The target is the pyrin domain of mouse NACHT, LRR and PYD domains-containing protein 4C: MASFFSDFGLMWYLEELNKKEFMKFKEFLKQEILQLRLKQISWTEVKKASREDLANLLLKHYEEKKAWDMTFKIFQKMNRKDLMERAGREIAG

The starting design is a 66-residue minibinder: SPEEIRAAVYRFVRENPDDPAGIAEFIERQVKILRARGHTEEARRLTRIRKHFVRMAERERAAEAQ

Folding the sequences together gives this model.
Amino acid sequence: MASFFSDFGLMWYLEELNKKEFMKFKEFLKQEILQLRLKQISWTEVKKASREDLANLLLKHYEEKKAWDMTFKIFQKMNRKDLMERAGREIAG
Amino acid sequence: SPEEIRAAVYRFVRENPDDPAGIAEFIERQVKILRARGHTEEARRLTRIRKHFVRMAERERAAEAQ
């Protein structure tokens, strides 16, 4: 299906986070997975992950729709609504 | 501008989903422009994205060799 090589889309937006924001994304991700009672993933791997690695991990462990839903929710929590709005425009096209 | 270049890269990927080597070459040209114009952080970001497509192209070649 038209997924931009599956992990490209997630990687594209994760690359917009600076180093501090990316680390915060990982912290919010941990909280979200626990709150939603989703399948656990290796937090050692998440902590070490590049933006590309993290996109791959999310798509390996979760359905694409779920991975995007979590990502957008975390962007909102991080006060990065600009990334949510840009993604909405770019993906909807 | 950096925004125009970002949009062009995104569009190129959407239009050429089966050509990771071509995508990597296109991005490399954009990285050179960004560097020449002093947009260092944007160039670094796109360089990481280029590497993603280089690795994809290598995986496709490896799969063809099997």

The site is a helical surface where the target's Phe4, Phe5, Phe8, Met11 and Trp12 form a hydrophobic patch, bordered by the acidic Asp7, Glu15, Glu16, Glu52 and Glu90. The binder meets it mainly with its first and third helices. All structures and outcomes here are model predictions, and none comes from an experiment.

What happens with phenylalanine in place of the binder's Tyr10, which rests against target Phe8, Trp12 and Glu90? The mutant scores above the starting design and becomes the running best. The ring keeps those neighbors and adds the target's Phe5, Gly9 and Tyr13. Without its hydroxyl, it probably settles more easily into this largely nonpolar pocket.

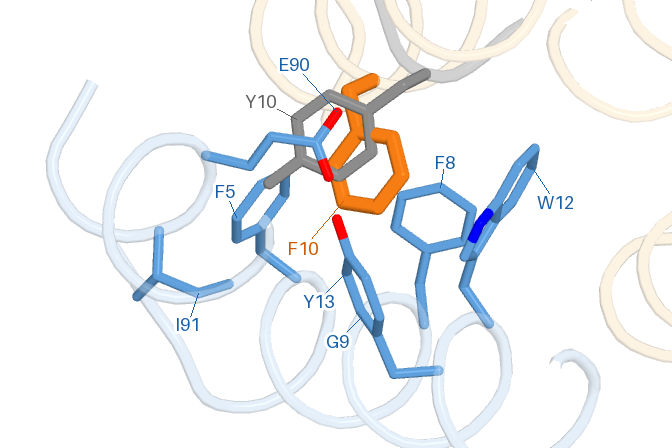
Phenylalanine (orange) in place of Tyr10 (gray), with target residues including Phe8, Trp12 and Tyr13 in blue. Dashes in these pictures mark polar contacts in a single prediction; only those that persist from model to model count as bonds in the text.

How about tyrosine in place of Arg6, tryptophan in place of Pro17 and serine in place of Ile49? On the target, Trp12 and Arg86 touch the arginine and Glu90 pairs with it, Met1 and Phe4 graze the proline, and Phe8, Met11 and Trp12 surround the isoleucine. This mutant ranks far worse and cannot be placed reliably. Serine may leave hydrophobic surface uncovered, but any of the swaps could be responsible.

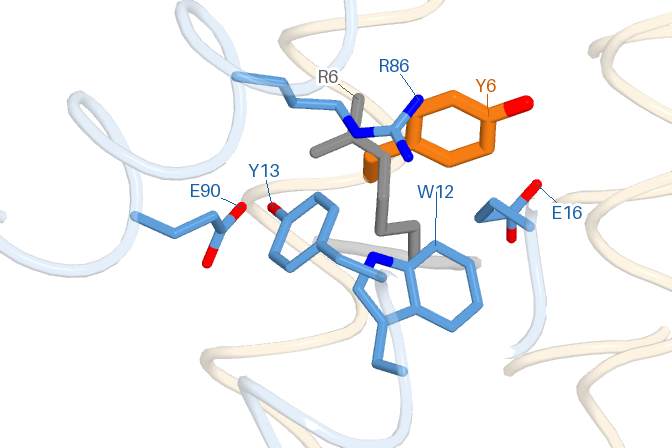
Tyrosine in place of Arg6, with target Trp12, Arg86 and Glu90.

What about glutamine in place of Ala7, tryptophan in place of Phe10 and lysine in place of His52? Ala7 has no steady partner, Phe10 occupies the pocket, and His52 touches target Met11 and hydrogen-bonds to target Glu52. The combination ranks slightly better and is carried forward. Trp10 reaches the target's Ile91 and hydrogen-bonds to the backbone of its Glu90, a residue Gln7 just brushes. Lys52 forms salt bridges with target Asp7 and Glu52. A positive charge plausibly suits that acidic corner, though this mutant alone cannot assign the credit.

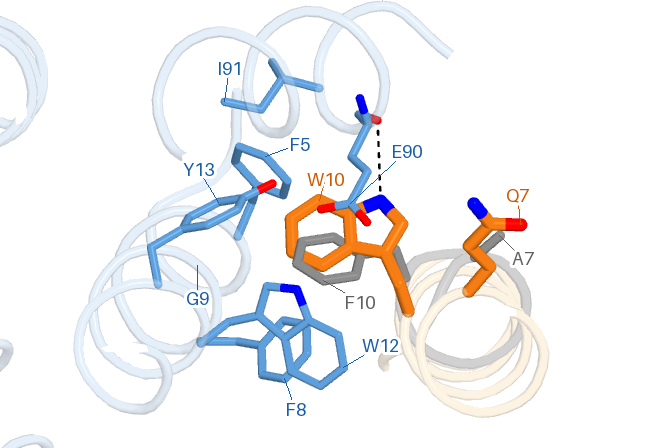
Tryptophan in place of Phe10 and glutamine in place of Ala7, with target Phe8, Trp12, Glu90 and Ile91.

What comes of histidine in place of Arg6, asparagine in place of Arg45 and methionine in place of Ile49? The arginines pair with target Glu90 and Glu16 respectively, while Ile49 lies against target Met11, Trp12 and Glu15. The result scores far below the running best, with no dependable pose. Losing both salt bridges may matter, as may reshaping a hydrophobic contact.

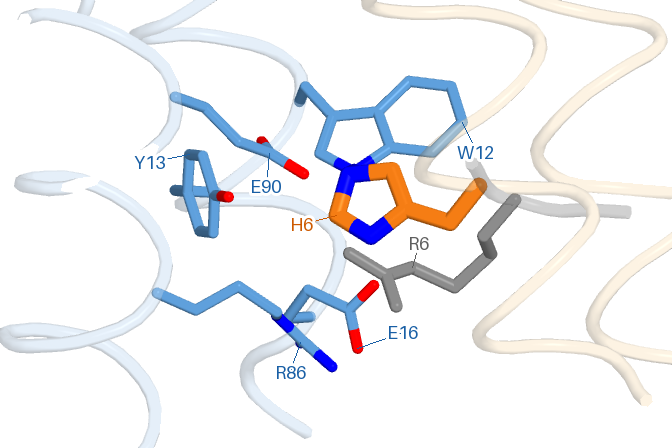
Histidine in place of Arg6, with target Trp12, Glu16 and Glu90.

And lysine in place of Arg6, leucine in place of Arg14 and aspartate in place of Ile49? Arg6 and Ile49 sit as before, and Arg14 hydrogen-bonds to the target's backbone at Glu90, Ile91 and Gly93. These swaps are predicted to be severely damaging, and the binder's placement becomes uncertain. A negative charge facing hydrophobic residues and a glutamate is a reasonable suspect, although it is not tested alone.

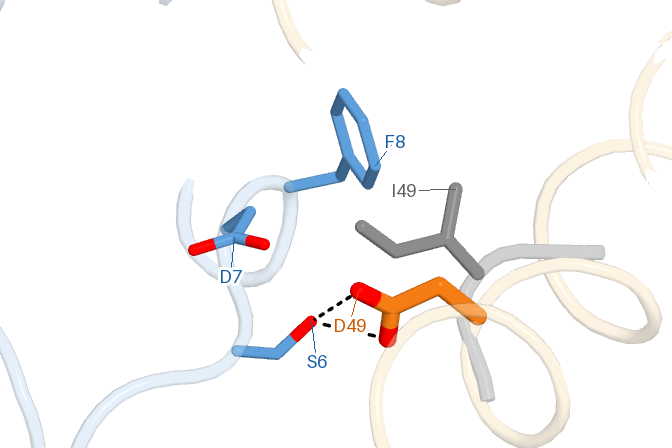
Aspartate in place of Ile49, with the old binder overlaid on the new pose beside target Ser6, Asp7 and Phe8.

How does the binder fare with lysine in place of Arg6 and tyrosine in place of both Lys52 and Arg55? Each old residue makes a salt bridge: Arg6 to target Glu90, Lys52 to target Asp7 and Glu52, and Arg55 to that same Glu52. The mutant ranks far worse. Lys6 pairs with target Glu16, Tyr55 finds no lasting contact, and Tyr52 reaches target Phe4 and Phe8 while hydrogen-bonding to Asp7. The added aromatic contact may be poor compensation for the lost charge pairs.

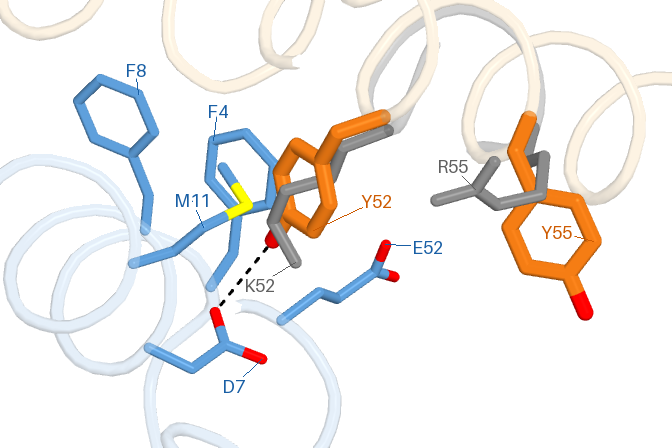
Tyrosines in place of Lys52 and Arg55, with target Asp7, Phe8 and Glu52.

What if the binder has valine in place of Arg6, isoleucine in place of Arg14 and asparagine in place of Arg45? These arginines hold, in turn, the target's Glu90 side chain, its C-terminal backbone and its Glu16. The set is predicted to destabilize the complex greatly. No trustworthy pose emerges, but removing so much positive charge likely reduces attraction to an acidic site.

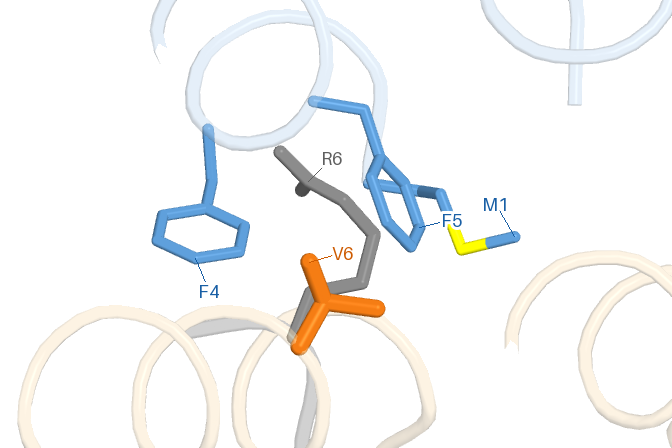
Valine in place of Arg6, with the old binder overlaid on the new pose beside target Met1, Phe4 and Phe5.

What follows from alanine in place of Pro2, valine in place of Arg14 and glutamine in place of Pro17? Pro2 has no regular contact, Arg14 makes those backbone hydrogen bonds, and Pro17, in a loop, touches target Phe4. This mutant ranks better and becomes the running best. Gln17 still meets Phe4, while neither Ala2 nor Val14 steadily touches the target. The contacts don't explain the gain, but Arg14's hydrogen bonds appear dispensable.

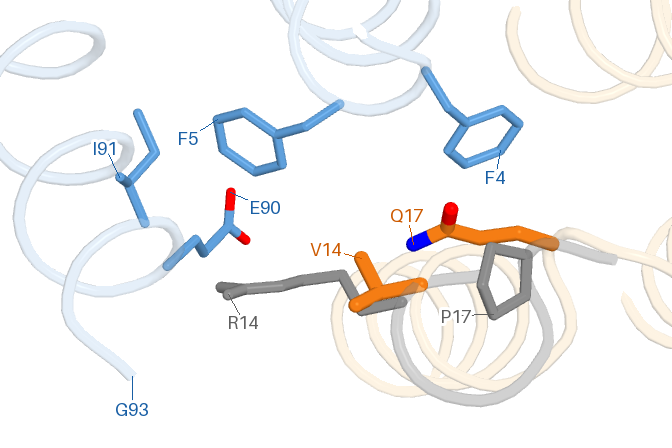
Valine in place of Arg14 and glutamine in place of Pro17, with target Phe4, Phe5 and Glu90.

What does histidine in place of Lys52 do on its own, where the lysine bridges target Asp7 and Glu52? The reversion scores below the running best. Histidine still touches target Met11 and hydrogen-bonds to Glu52, but both salt bridges are gone. A mostly neutral ring seems a poorer match for these acids.

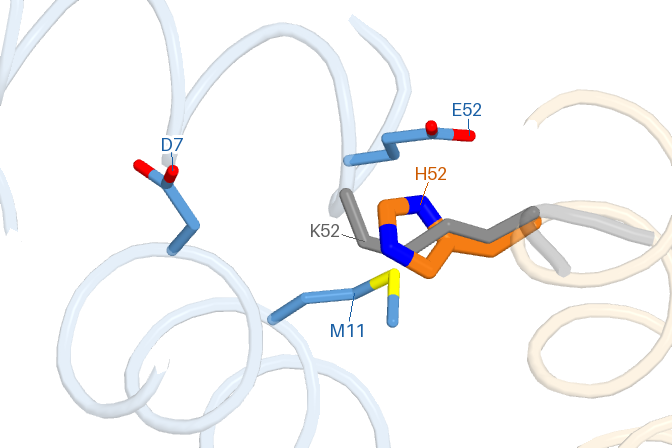
Histidine in place of Lys52, with target Asp7, Met11 and Glu52.

How about lysine in place of Trp10, which nestles among the target's Phe5, Phe8, Gly9, Trp12, Tyr13 and Glu90? The swap is predicted to be damaging. Lys10 pairs with Glu90 and hydrogen-bonds to Tyr13, but loses Phe5, Phe8 and Gly9. Filling the pocket apparently matters more than adding a salt bridge at its rim.

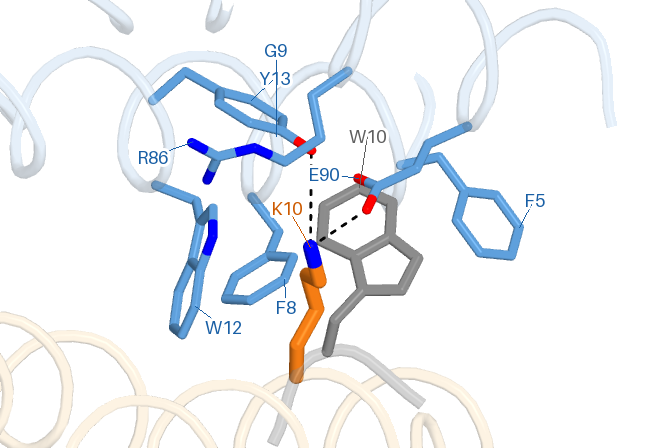
Lysine in place of Trp10, with target Phe8, Trp12, Tyr13 and Glu90.

And phenylalanine in place of Trp10, in that same pocket? It is predicted to be tolerated, ranking about level with the running best, which keeps tryptophan. Phe10 touches only target Phe8, Trp12 and Glu90, so a smaller nonpolar ring seems sufficient.

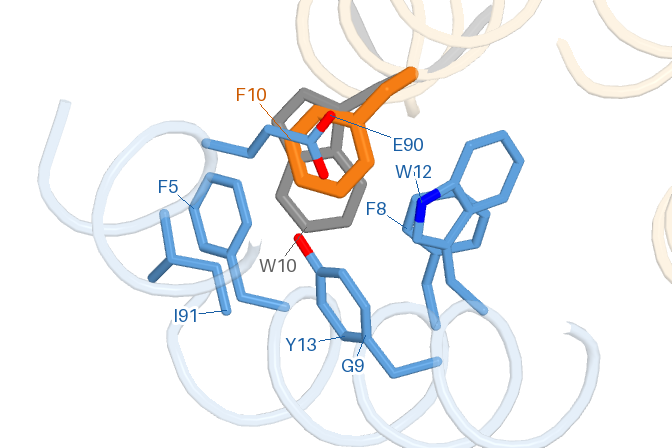
Phenylalanine in place of Trp10, with target Phe8, Trp12 and Glu90.

What happens with alanine in place of Gln7, arginine in place of Gln17 and histidine in place of Lys52? Gln7 skims target Glu90, Gln17 leans on target Phe4, and Lys52 holds its acidic partners. The mutant ranks worse. Ala7 loses touch, Arg17 keeps Phe4, and His52 again gives up the salt bridges. Since that histidine is unfavorable alone, it could account for the drop.

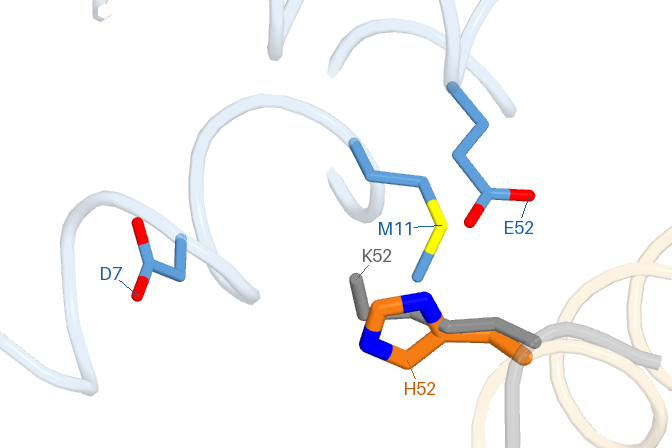
Histidine in place of Lys52, beside target Asp7, Met11 and Glu52.

What about histidine in place of Gln7, tyrosine in place of Trp10 and leucine in place of Gln17? The glutamines border target Glu90 and Phe4, and Trp10 fills the pocket. Together the swaps score below the running best. His7 hydrogen-bonds to target Glu90, Leu17 shifts to target Phe5, and Tyr10 meets target Phe8, Trp12 and Glu90. Phenylalanine is tolerated with those same neighbors, so the hydroxyl may be the liability, though the other swaps could contribute.

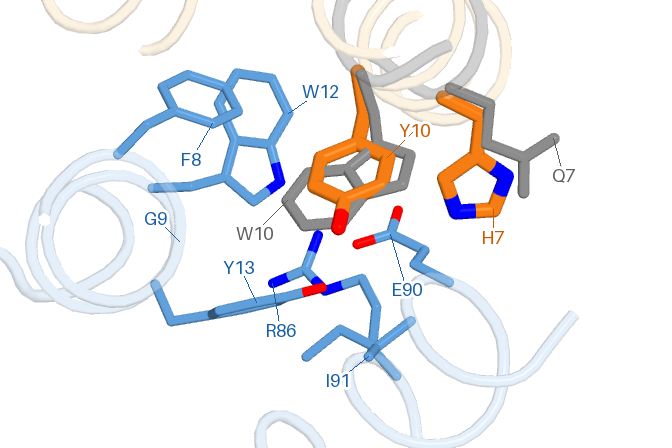
Tyrosine in place of Trp10 and histidine in place of Gln7, with target Phe8, Trp12 and Glu90.

How does phenylalanine fare in place of Lys52, next to target Asp7, Met11 and Glu52? It is predicted to destabilize the complex. The ring touches all of them, plus target Phe4 and Phe8, but cannot form a salt bridge. Here charge seems to be worth more than extra packing.

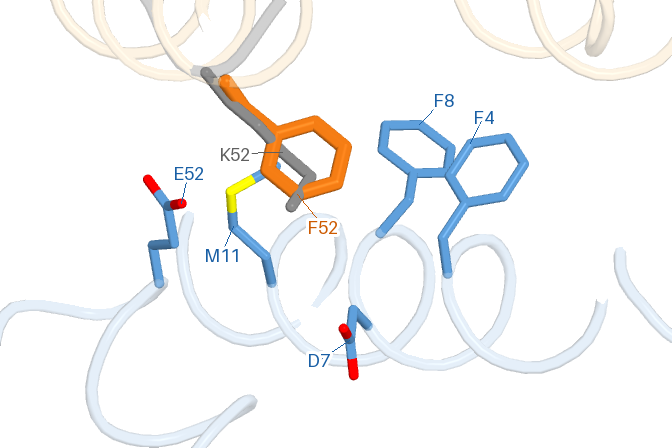
Phenylalanine in place of Lys52, with target Phe4, Asp7, Phe8 and Glu52.

What does glycine do in place of Lys51, a third-helix residue with no steady target contact? The mutant scores slightly above the running best and replaces it. Gly51 also stays clear of the target, while neighboring Lys52 loses its salt bridge to target Glu52 and keeps the one to Asp7. Nothing in these contacts accounts for the small gain.

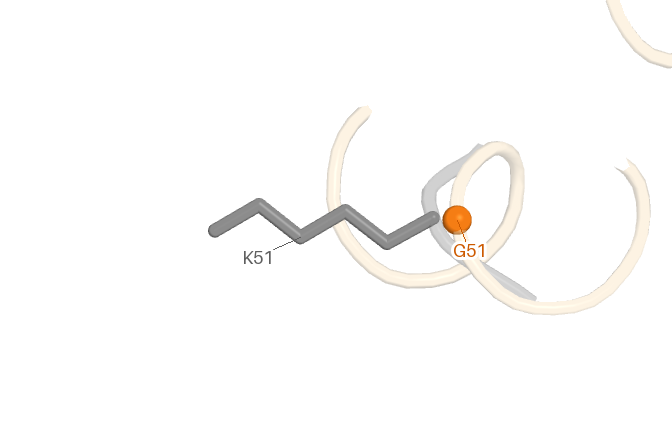
Glycine in place of Lys51, with no target residue near enough to draw.

What comes of alanine in place of Val13, aspartate in place of the binder's Glu15 and arginine in place of Lys52? Val13 covers target Phe4 and Phe8, the glutamate has no steady partner, and Lys52 pairs with target Asp7. This mutant ranks far worse, even though Arg52 bridges target Asp7 and Glu52 and hydrogen-bonds to target Asn56, and Ala13 still touches both phenylalanines. The contacts give no clear cause. Thinner packing from alanine, aspartate's poor fit in helices and arginine's bulk are all possibilities.

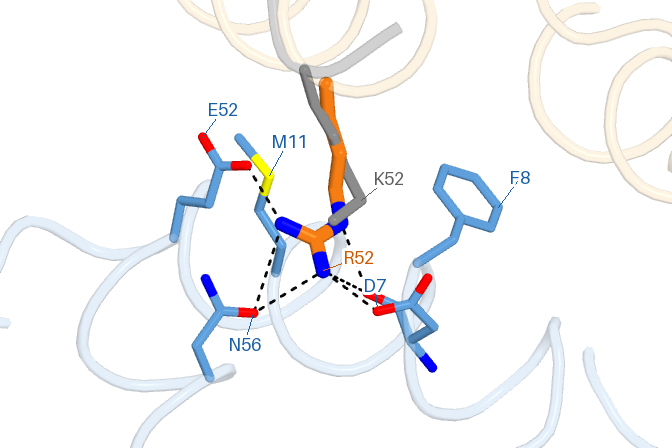
Arginine in place of Lys52, with target Asp7, Met11, Glu52 and Asn56.

The best design overall is the Gly51 mutant, which also carries Ala2, Gln7, Trp10, Val14, Gln17 and Lys52. It ranks far better than the start, and its interface is predicted with confidence. Its sequence is: SAEEIRQAVWRFVVENQDDPAGIAEFIERQVKILRARGHTEEARRLTRIRGKFVRMAERERAAEAQ

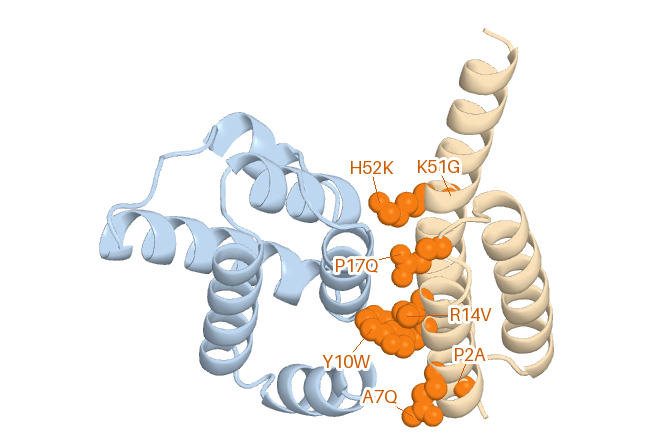
The final complex, with the target in pale blue, the binder in pale orange and side chains that differ from the start as orange spheres.

Against this target, the predictions favor a hydrophobic center edged with positive charge. Binder position 10 does best with tryptophan or phenylalanine against target Phe8 and Trp12, and position 52 with lysine near target Asp7 and Glu52. Single swaps support both preferences. The binder's Val9, Val13, Leu46, Ile49, Phe53 and Met56 cover the rest of the hydrophobic patch, while its Arg6, Arg45, Arg48 and Arg55 face the acidic border. The case for keeping these rests only on modelled contacts and, for some, on combined swaps.

The predictions argue against lysine or tyrosine at position 10 and against uncharged rings at position 52, even when they touch more of the target. More tentatively, they also discourage replacing Ile49, shrinking Val13 or stripping away the arginines that pair with the target's acids.